The target is a globin from Luteibacter, with the sequence: MNLSHQINEAFATRQMPELVADTSRPHISDREDAESVSHLSREKLDWSLLQKHADALYAMTPAAFRYYLPRFMVVAMEPSDITPLFVSPILQMLDAGPDESYWSDRFRHFWLGMTVAEYEAVKAWLVFMASSDDFGLDDIVLARCFDTVDLLCRAGDV

The starting design is a minibinder of 89 residues: MSEDEKKDIELKDIFYELEEEALDLAEKLQKAKKDKDDEAAKKFIEDAKDLLKKMEKIAKDVDDEDEKDSLKRKAERLKQAFKQVKKKN

A model of the two together, with the target as the first chain:
């Protein structure tokens, strides 16, 4: 089973929510990015659209975030000479500090309580993105993100 | 609407136009590299540098601190993406 299939299978039960954009977020430009993707089912999102609306994930509701996340990960794996800008919110969120005491309520609403299969898919994706310099991503950041997902999985066991 | 809010809307419109141009250049750069057209690739990189300088200046001039922060993030992230393209070649 290839990685794209693993990611899509792990998140298969997440359904498109009625509400995608979180209007309580202060950054208008982030909300505009979320609104630009909000009318499309996740499988219709492509590289060009995500690159144009690279901050969409920041301004999503938690349900929308979990529904769209697998598609952002899968599209980011496409070969390109340009860094996939739309992975930046994923990495920024997961670079969340060395332990749970650093986690904000919003981070918990986005990331805590996923399934083991979902966390394993995110970890496999991080390893893939680290496997080549072609994506232009910082290996130290990717390693910290991986550790955060491990912590999320352990926190869910309690 | 205050004069500062009207100014910020205008600045953001210009920023987004420049950003769209820069993203188009990224696509053209990708095609030029696939085609091994080094002259075109060099031109697109230089054009992107000019657009990024304009975007950075506009982001500094935005009054709303949240929007300024967002535009600075967008410009810096795009700048790093073009920098990585140069490094690969």
């Amino acid at each position: 089973m290839n990685l794209s299939h693993q990611i899509n299978e792990a998140f298969a039960t997440r359904q498109m929510p009625e509400l995608v954009a979180d209007t309580s977020r202060p950054h208008i430009s982030d909300r505009e990015d979320a609104e630009s993707v909000s009318h499309l089912s996740r499988e219709k999102l492509d590289w060009s659209l995500l690159q144009k609306h690279a901050d969409a994930l920041y301004a999503m509701t938690p349900a929308a975030f979990r529904y769209y996340l697998p598609r952002f990960m899968v599209v980011a794996m496409e070969p390109s000479d340009i860094t996939p800008l739309f992975v930046s919110p994923i990495l920024q969120m997961l670079d969340a500090g060395p332990d749970e005491s650093y986690w904000s309520d919003r981070f918990r609403h986005f990331w805590l309580g996923m399934t083991v299969a979902e966390y394993e898919a995110v970890k496999a994706w991080l390893v893939f993105m680290a496997s080549s310099d072609d994506f232009g991503l910082d290996d130290i950041v990717l390693a910290r993100c991986f550790d955060t997902v491990d912590l999320l999985c352990r926190a869910g066991d309690v | 609407m205050s004069e500062d809010e009207k100014k910020d809307i205008e600045l953001k419109d210009i920023f987004y136009e420049l950003e769209e141009e820069a993203l188009d250049l990224a696509e053209k750069l990708q095609k030029a590299k696939k085609d091994k057209d080094d002259e075109a690739a060099k031109k697109f990189i230089e054009d992107a540098k000019d657009l990024l300088k304009k975007m950075e200046k506009i982001a500094k001039d935005v009054d709303d601190e949240d929007e300024k922060d967002s535009l600075k993030r967008k410009a810096e992230r795009l700048k790093q993406a073009f920098k990585q393209v140069k490094k690969k070649n």

The site includes a target stretch from Pro26 to Asp33, a patch around Lys52, Asp55 and Tyr58, and a more hydrophobic area around Ile82 and Leu85. The binder meets it mainly through helices 1 and 3, with helix 3 facing the acidic target residues Asp30, Asp33 and Asp55. All structures and binding outcomes here come from a structure prediction model, and none has been measured. Each variant is built on and compared with the reference, meaning the best design so far.

With R77E, the modelled interface deteriorates sharply. Binder Arg77, on helix 3, forms a salt bridge with target Asp55 and rests against target Leu85. Glutamate reverses the charge, probably turning attraction into repulsion, and the binder can no longer be placed with confidence. The starting design remains the reference.

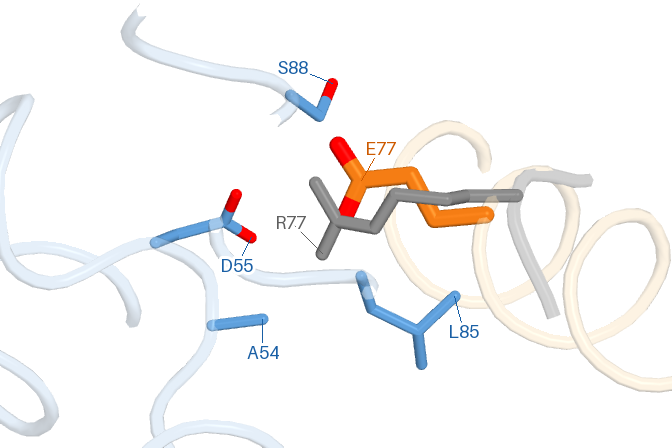
R77E laid onto the reference pose, with the old side chain gray, the new one orange, and target Ala54, Asp55, Leu85 and Ser88 blue. The close-ups each come from a single predicted structure, whose polar contacts are dashed; a bond that most other predictions lack is treated as absent in the text.

The variant K74L/A81S is predicted to bind far worse and is set aside. Binder Lys74 pairs with target Asp33 and Asp55, while binder Ala81 only grazes target Ile82, Thr83 and Leu85. No reliable pose survives the change. Leucine cannot balance the charge of the aspartates, which is a likely cause, although the serine may contribute.

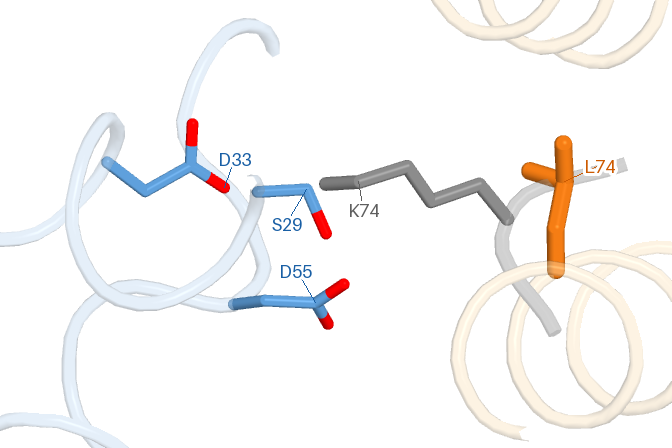
K74L beside target Ser29, Asp33 and Asp55.

E27L, on helix 1, is expected to reduce affinity, so the reference stands. Binder Glu27 has no consistent partner on the target, whereas the leucine lies against target Ile82. Such a hydrophobic pairing looks reasonable, and the contacts do not explain the loss.

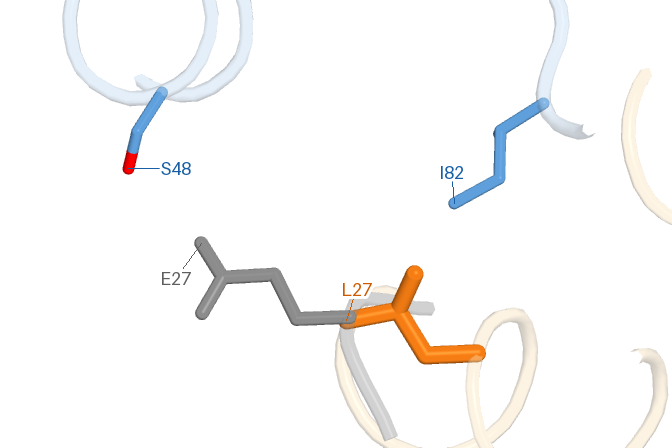
E27L with target Ser48 and Ile82.

Predicted affinity increases with E20D/D69E, and this variant becomes the reference. At binder position 20, the shorter aspartate keeps the salt bridge to target Lys52. At position 69, aspartate only brushes target His27, but glutamate, longer by a methylene group, forms a hydrogen bond with it. Both mutations preserve charge while adjusting reach. The new bond may help, but neither mutation is tested alone, so the gain belongs to the pair.

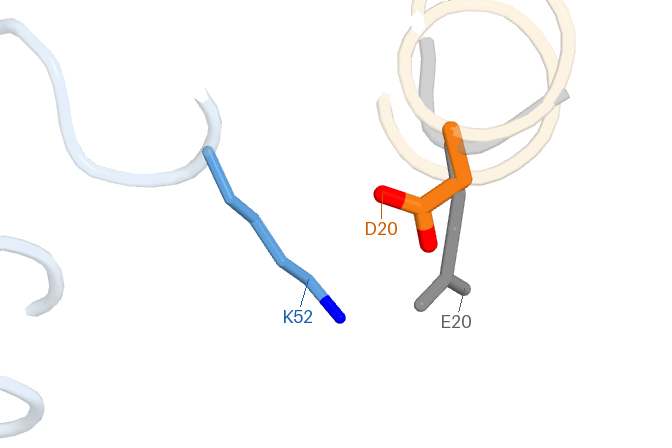
E20D next to target Lys52.

D13Q leaves predicted affinity about the same and is not carried forward. Neither aspartate nor glutamine at this helix 1 position makes lasting contact with the target, which probably explains why removing the charge matters so little.

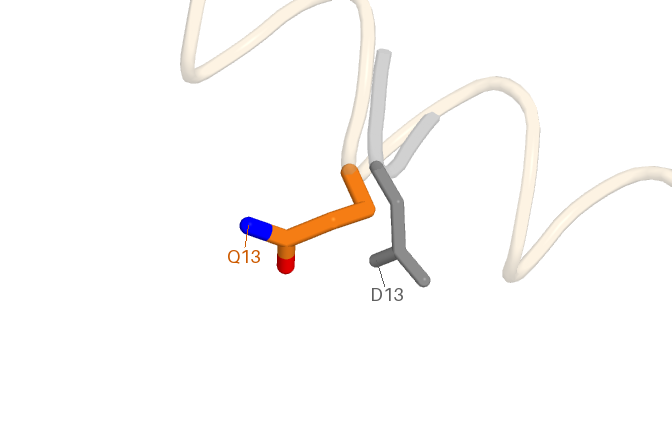
D13Q, with no target residue near enough to be drawn.

K74Y/L78F is expected to reduce affinity greatly, and both mutations are dropped. In the reference, binder Lys74 bridges target Asp33 and Asp55, and binder Leu78 lightly touches target Leu85. With aromatic rings at these positions, the model finds no dependable arrangement. Tyrosine can donate a hydrogen bond but, like leucine, supplies no positive charge. The bulk of the phenylalanine could be a further problem.

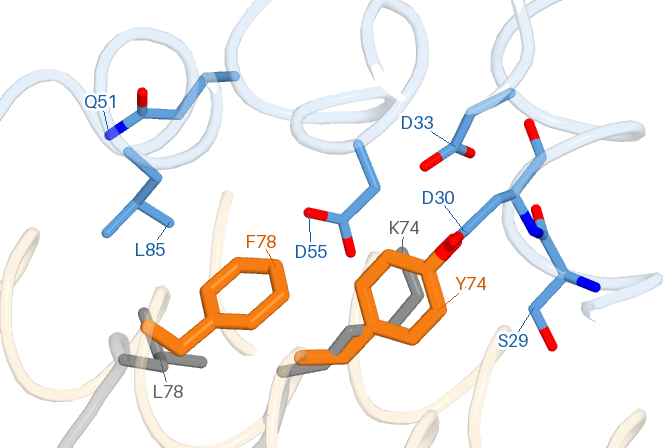
K74Y/L78F laid onto the reference pose, with target Ser29, Asp30, Asp33, Gln51, Asp55 and Leu85.

With K12R, the modelled interface improves, and the mutation joins E20D/D69E in the reference. Binder Lys12 only skims target Ile28 and Ser29, whereas arginine settles against Ile28. One helical turn away, binder Tyr16 also gains contact with target Ser29. Since the charge is unchanged, the benefit plausibly comes from the longer reach of arginine and the broad packing surface of its guanidinium group.

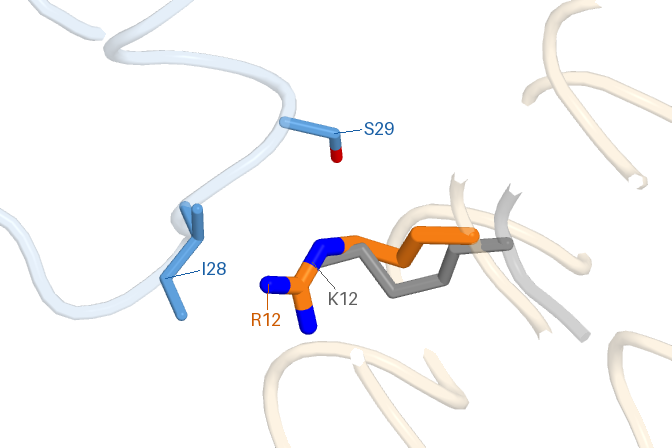
K12R alongside target Ile28 and Ser29.

Predicted affinity decreases steeply with R77Q, which is discarded. Binder Arg77 holds target Asp55 by a salt bridge and leans on target Leu85, but the glutamine variant has no trustworthy pose. Glutamine is neutral, so the repulsion proposed for R77E cannot account for both results. The simpler inference is that this position needs what arginine supplies: positive charge, length, or both.

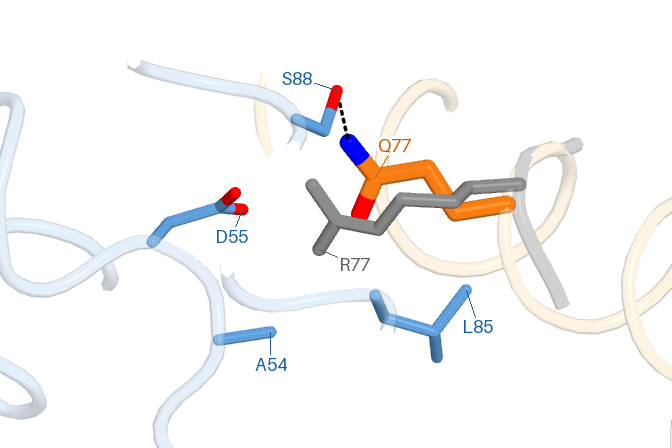
R77Q among target Ala54, Asp55, Leu85 and Ser88.

The variant L23S/K74N is predicted to bind much worse, leaving the reference unchanged. Serine removes most of the nonpolar surface that binder Leu23 presents to target Gln51 and Lys52. Asparagine, short and neutral, cannot reproduce the salt bridges from binder Lys74 to target Asp33 and Asp55. The placement of the binder becomes uncertain, as in the earlier variants lacking Lys74. That pattern points to the lysine, although each of these variants carries a second mutation.

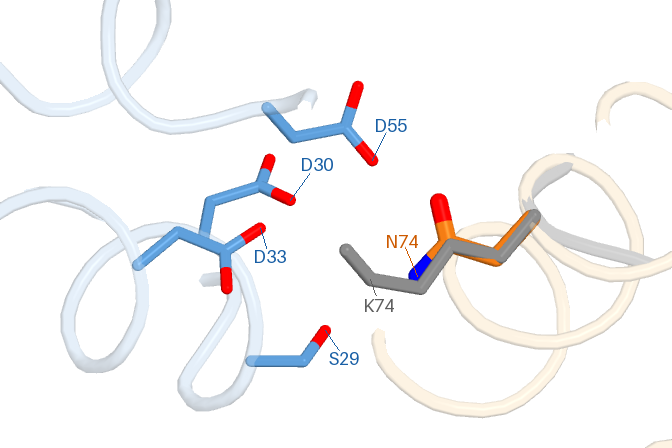
K74N laid onto the reference pose, near target Ser29, Asp30, Asp33 and Asp55.

With Q80F, the modelled interface deteriorates, and glutamine is retained. Binder Gln80 has no stable target contact, and phenylalanine makes only glancing contact with target Gly136. A large hydrophobic ring generally pays off when it is buried, and this one may find too little surface to cover it.

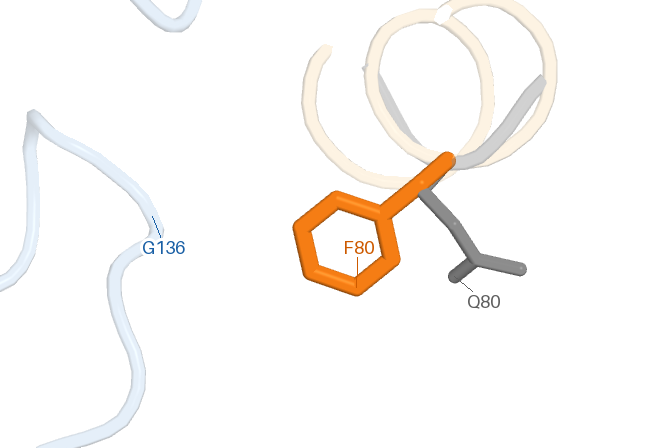
Q80F near target Gly136.

E27A makes no appreciable difference to predicted affinity and is not adopted. In the current reference, binder Glu27 just reaches target Ser48, and alanine makes no regular contact at all. The glutamate therefore seems dispensable in this design. This suggests that the earlier loss with E27L comes from introducing leucine more than from removing the charge.

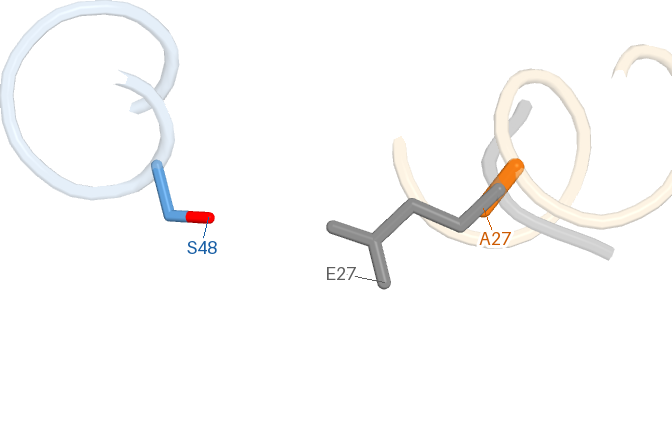
E27A with target Ser48.

For D66W/S70H, predicted affinity decreases greatly, and the reference stays. Binder Asp66 sits against target Pro26, while binder Ser70 touches target His27 and forms hydrogen bonds with target Ser29 and Asp30. The variant yields no convincing complex. Helix 3 may run too close to the target here to admit rings in place of small polar side chains, though the effects of the two mutations cannot be separated.

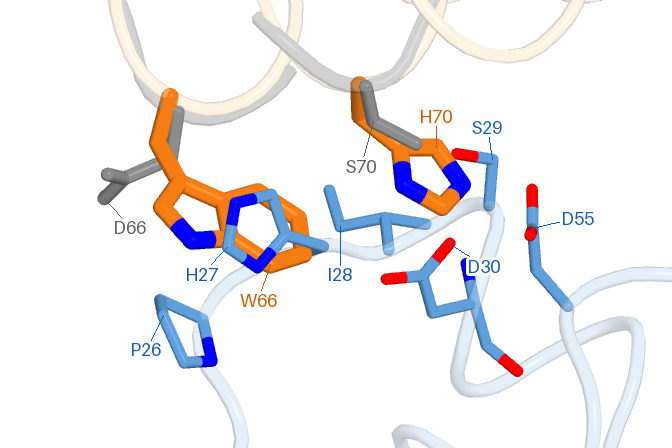
D66W/S70H laid onto the reference pose, with target Pro26, His27, Ile28, Ser29, Asp30 and Asp55.

D20Y is expected to reduce affinity substantially and is left behind. In this reference, binder Asp20 makes only marginal contact with target Lys52, its salt bridge partner in an earlier model. Tyrosine lies against that lysine, and elsewhere binder Ser70 loses its hydrogen bond to target Asp30. Both glutamate and aspartate are accommodated at position 20, so the loss may reflect the missing negative charge or the bulk of the ring.

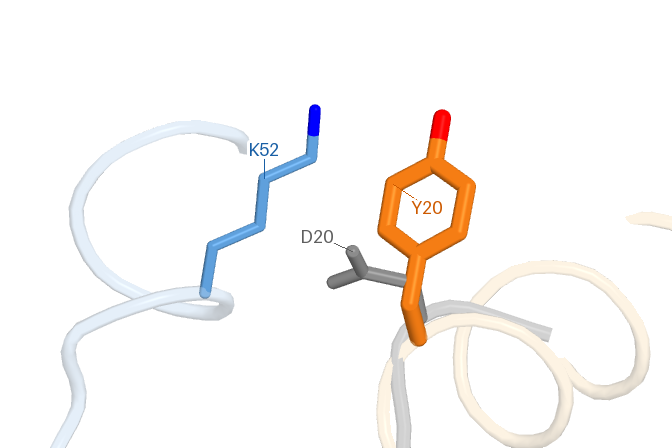
D20Y beside target Lys52.

E67D is expected to enhance affinity, and it is carried into the reference. Binder Glu67 lies against target Ile28 and forms hydrogen bonds with the backbone of Ile28 and Ser29, as well as with the Ser29 side chain. Aspartate keeps only the interactions with Ile28. On helix 1, however, binder Glu27 now meets target Ile82, and binder Lys34 gains a salt bridge with target Asp81. The shorter side chain may let the binder settle differently, trading local bonds for distant contacts. The bond from binder Ser70 to target Asp30 disappears here too, so its loss alone is unlikely to explain D20Y.

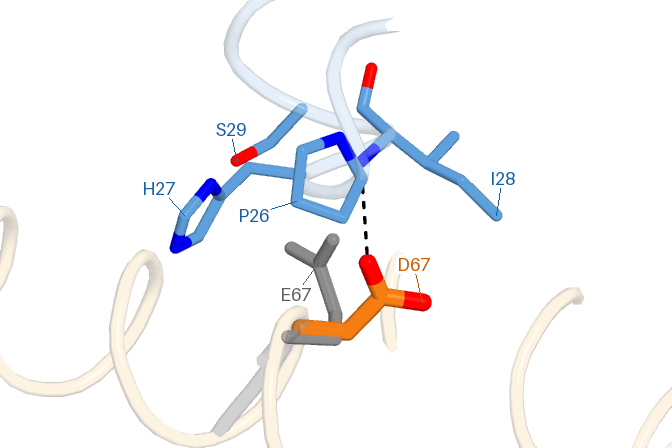
E67D with target Pro26, His27, Ile28 and Ser29.

The L71F variant is predicted to bind far worse and is not kept. Binder Leu71 hardly touches target Ser29, yet phenylalanine leaves the complex without a well-defined pose. So faint a contact does not explain the size of the loss. The larger ring might crowd the interface or disturb the packing of the binder's own helices.

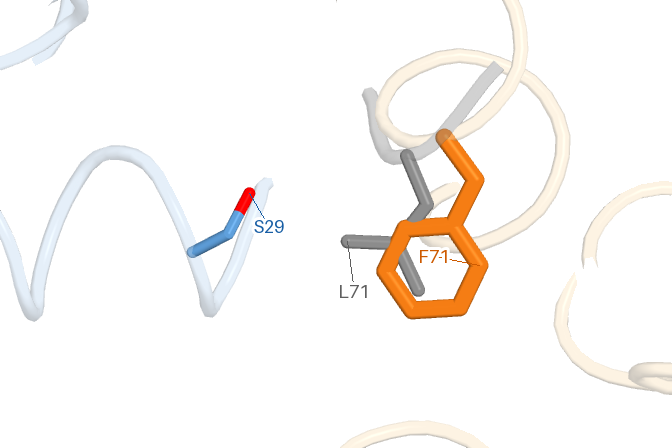
L71F close to target Ser29.

With R73H, the modelled interface deteriorates severely, so arginine stays. Binder Arg73 forms salt bridges with target Asp30 and Asp55 and rests on target Tyr58, whereas the histidine variant cannot be positioned reliably. Histidine is shorter and mostly uncharged at neutral pH, and probably can neither span nor neutralize these aspartates.

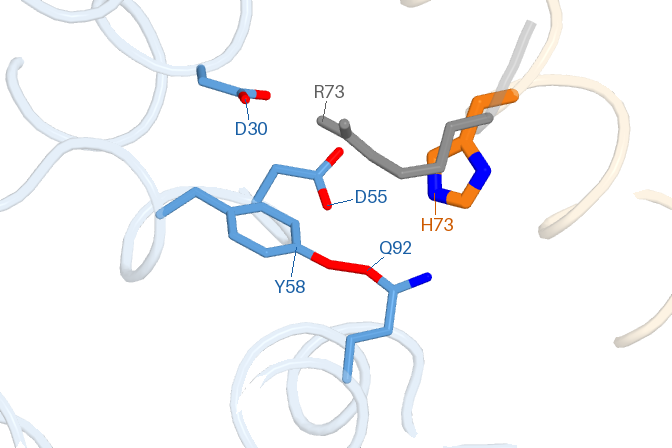
R73H among target Asp30, Asp55, Tyr58 and Gln92.

The best design overall carries K12R/E20D/E67D/D69E. Its interface is modelled with confidence, and it is predicted to bind far better than the starting design. Its sequence is: MSEDEKKDIELRDIFYELEDEALDLAEKLQKAKKDKDDEAAKKFIEDAKDLLKKMEKIAKDVDDEDDKESLKRKAERLKQAFKQVKKKN

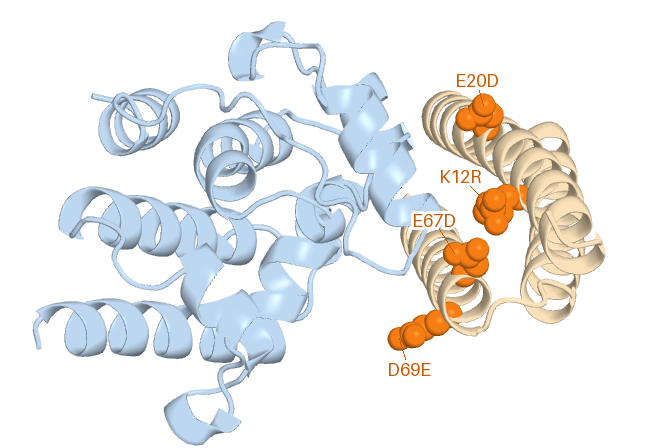
The final complex, with the target pale blue, the binder pale orange, and side chains that differ from the start as orange spheres.

Against this target, the predictions favor long, positively charged side chains on binder helix 3. Arg73, Lys74 and Arg77 together engage target Asp30, Asp33 and Asp55, and the arginines also cover target Tyr58 and Leu85. Single mutations support both arginines, while the evidence for Lys74 comes from paired ones. Opposite target Pro26 to Ser29, the favored binder residues are small and polar: Asp66, Asp67 and Ser70. Binder Glu69 is favored together with Asp20, although its hydrogen bond to target His27 is not among the final contacts.

On binder helix 1, the predictions favor Arg12 against target Ile28 and an acidic residue at position 20 facing target Lys52. Binder Tyr16 and Leu23 add contacts nearby, and binder Glu27, Gln30 and Lys34 extend the interface to target Asp81 and Ile82. Near the binder's C-terminus, Gln84 meets target Gly136, and Lys88 bonds to the backbone of target Asp81 and Asp134.

The changes to avoid are neutral or acidic replacements in the basic cluster, leucine at binder position 27, and new aromatic rings in or beside the interface, since every variant that introduces one is predicted to bind worse. The predicted gains all come from conservative mutations that keep a side chain's charge and adjust its length or shape.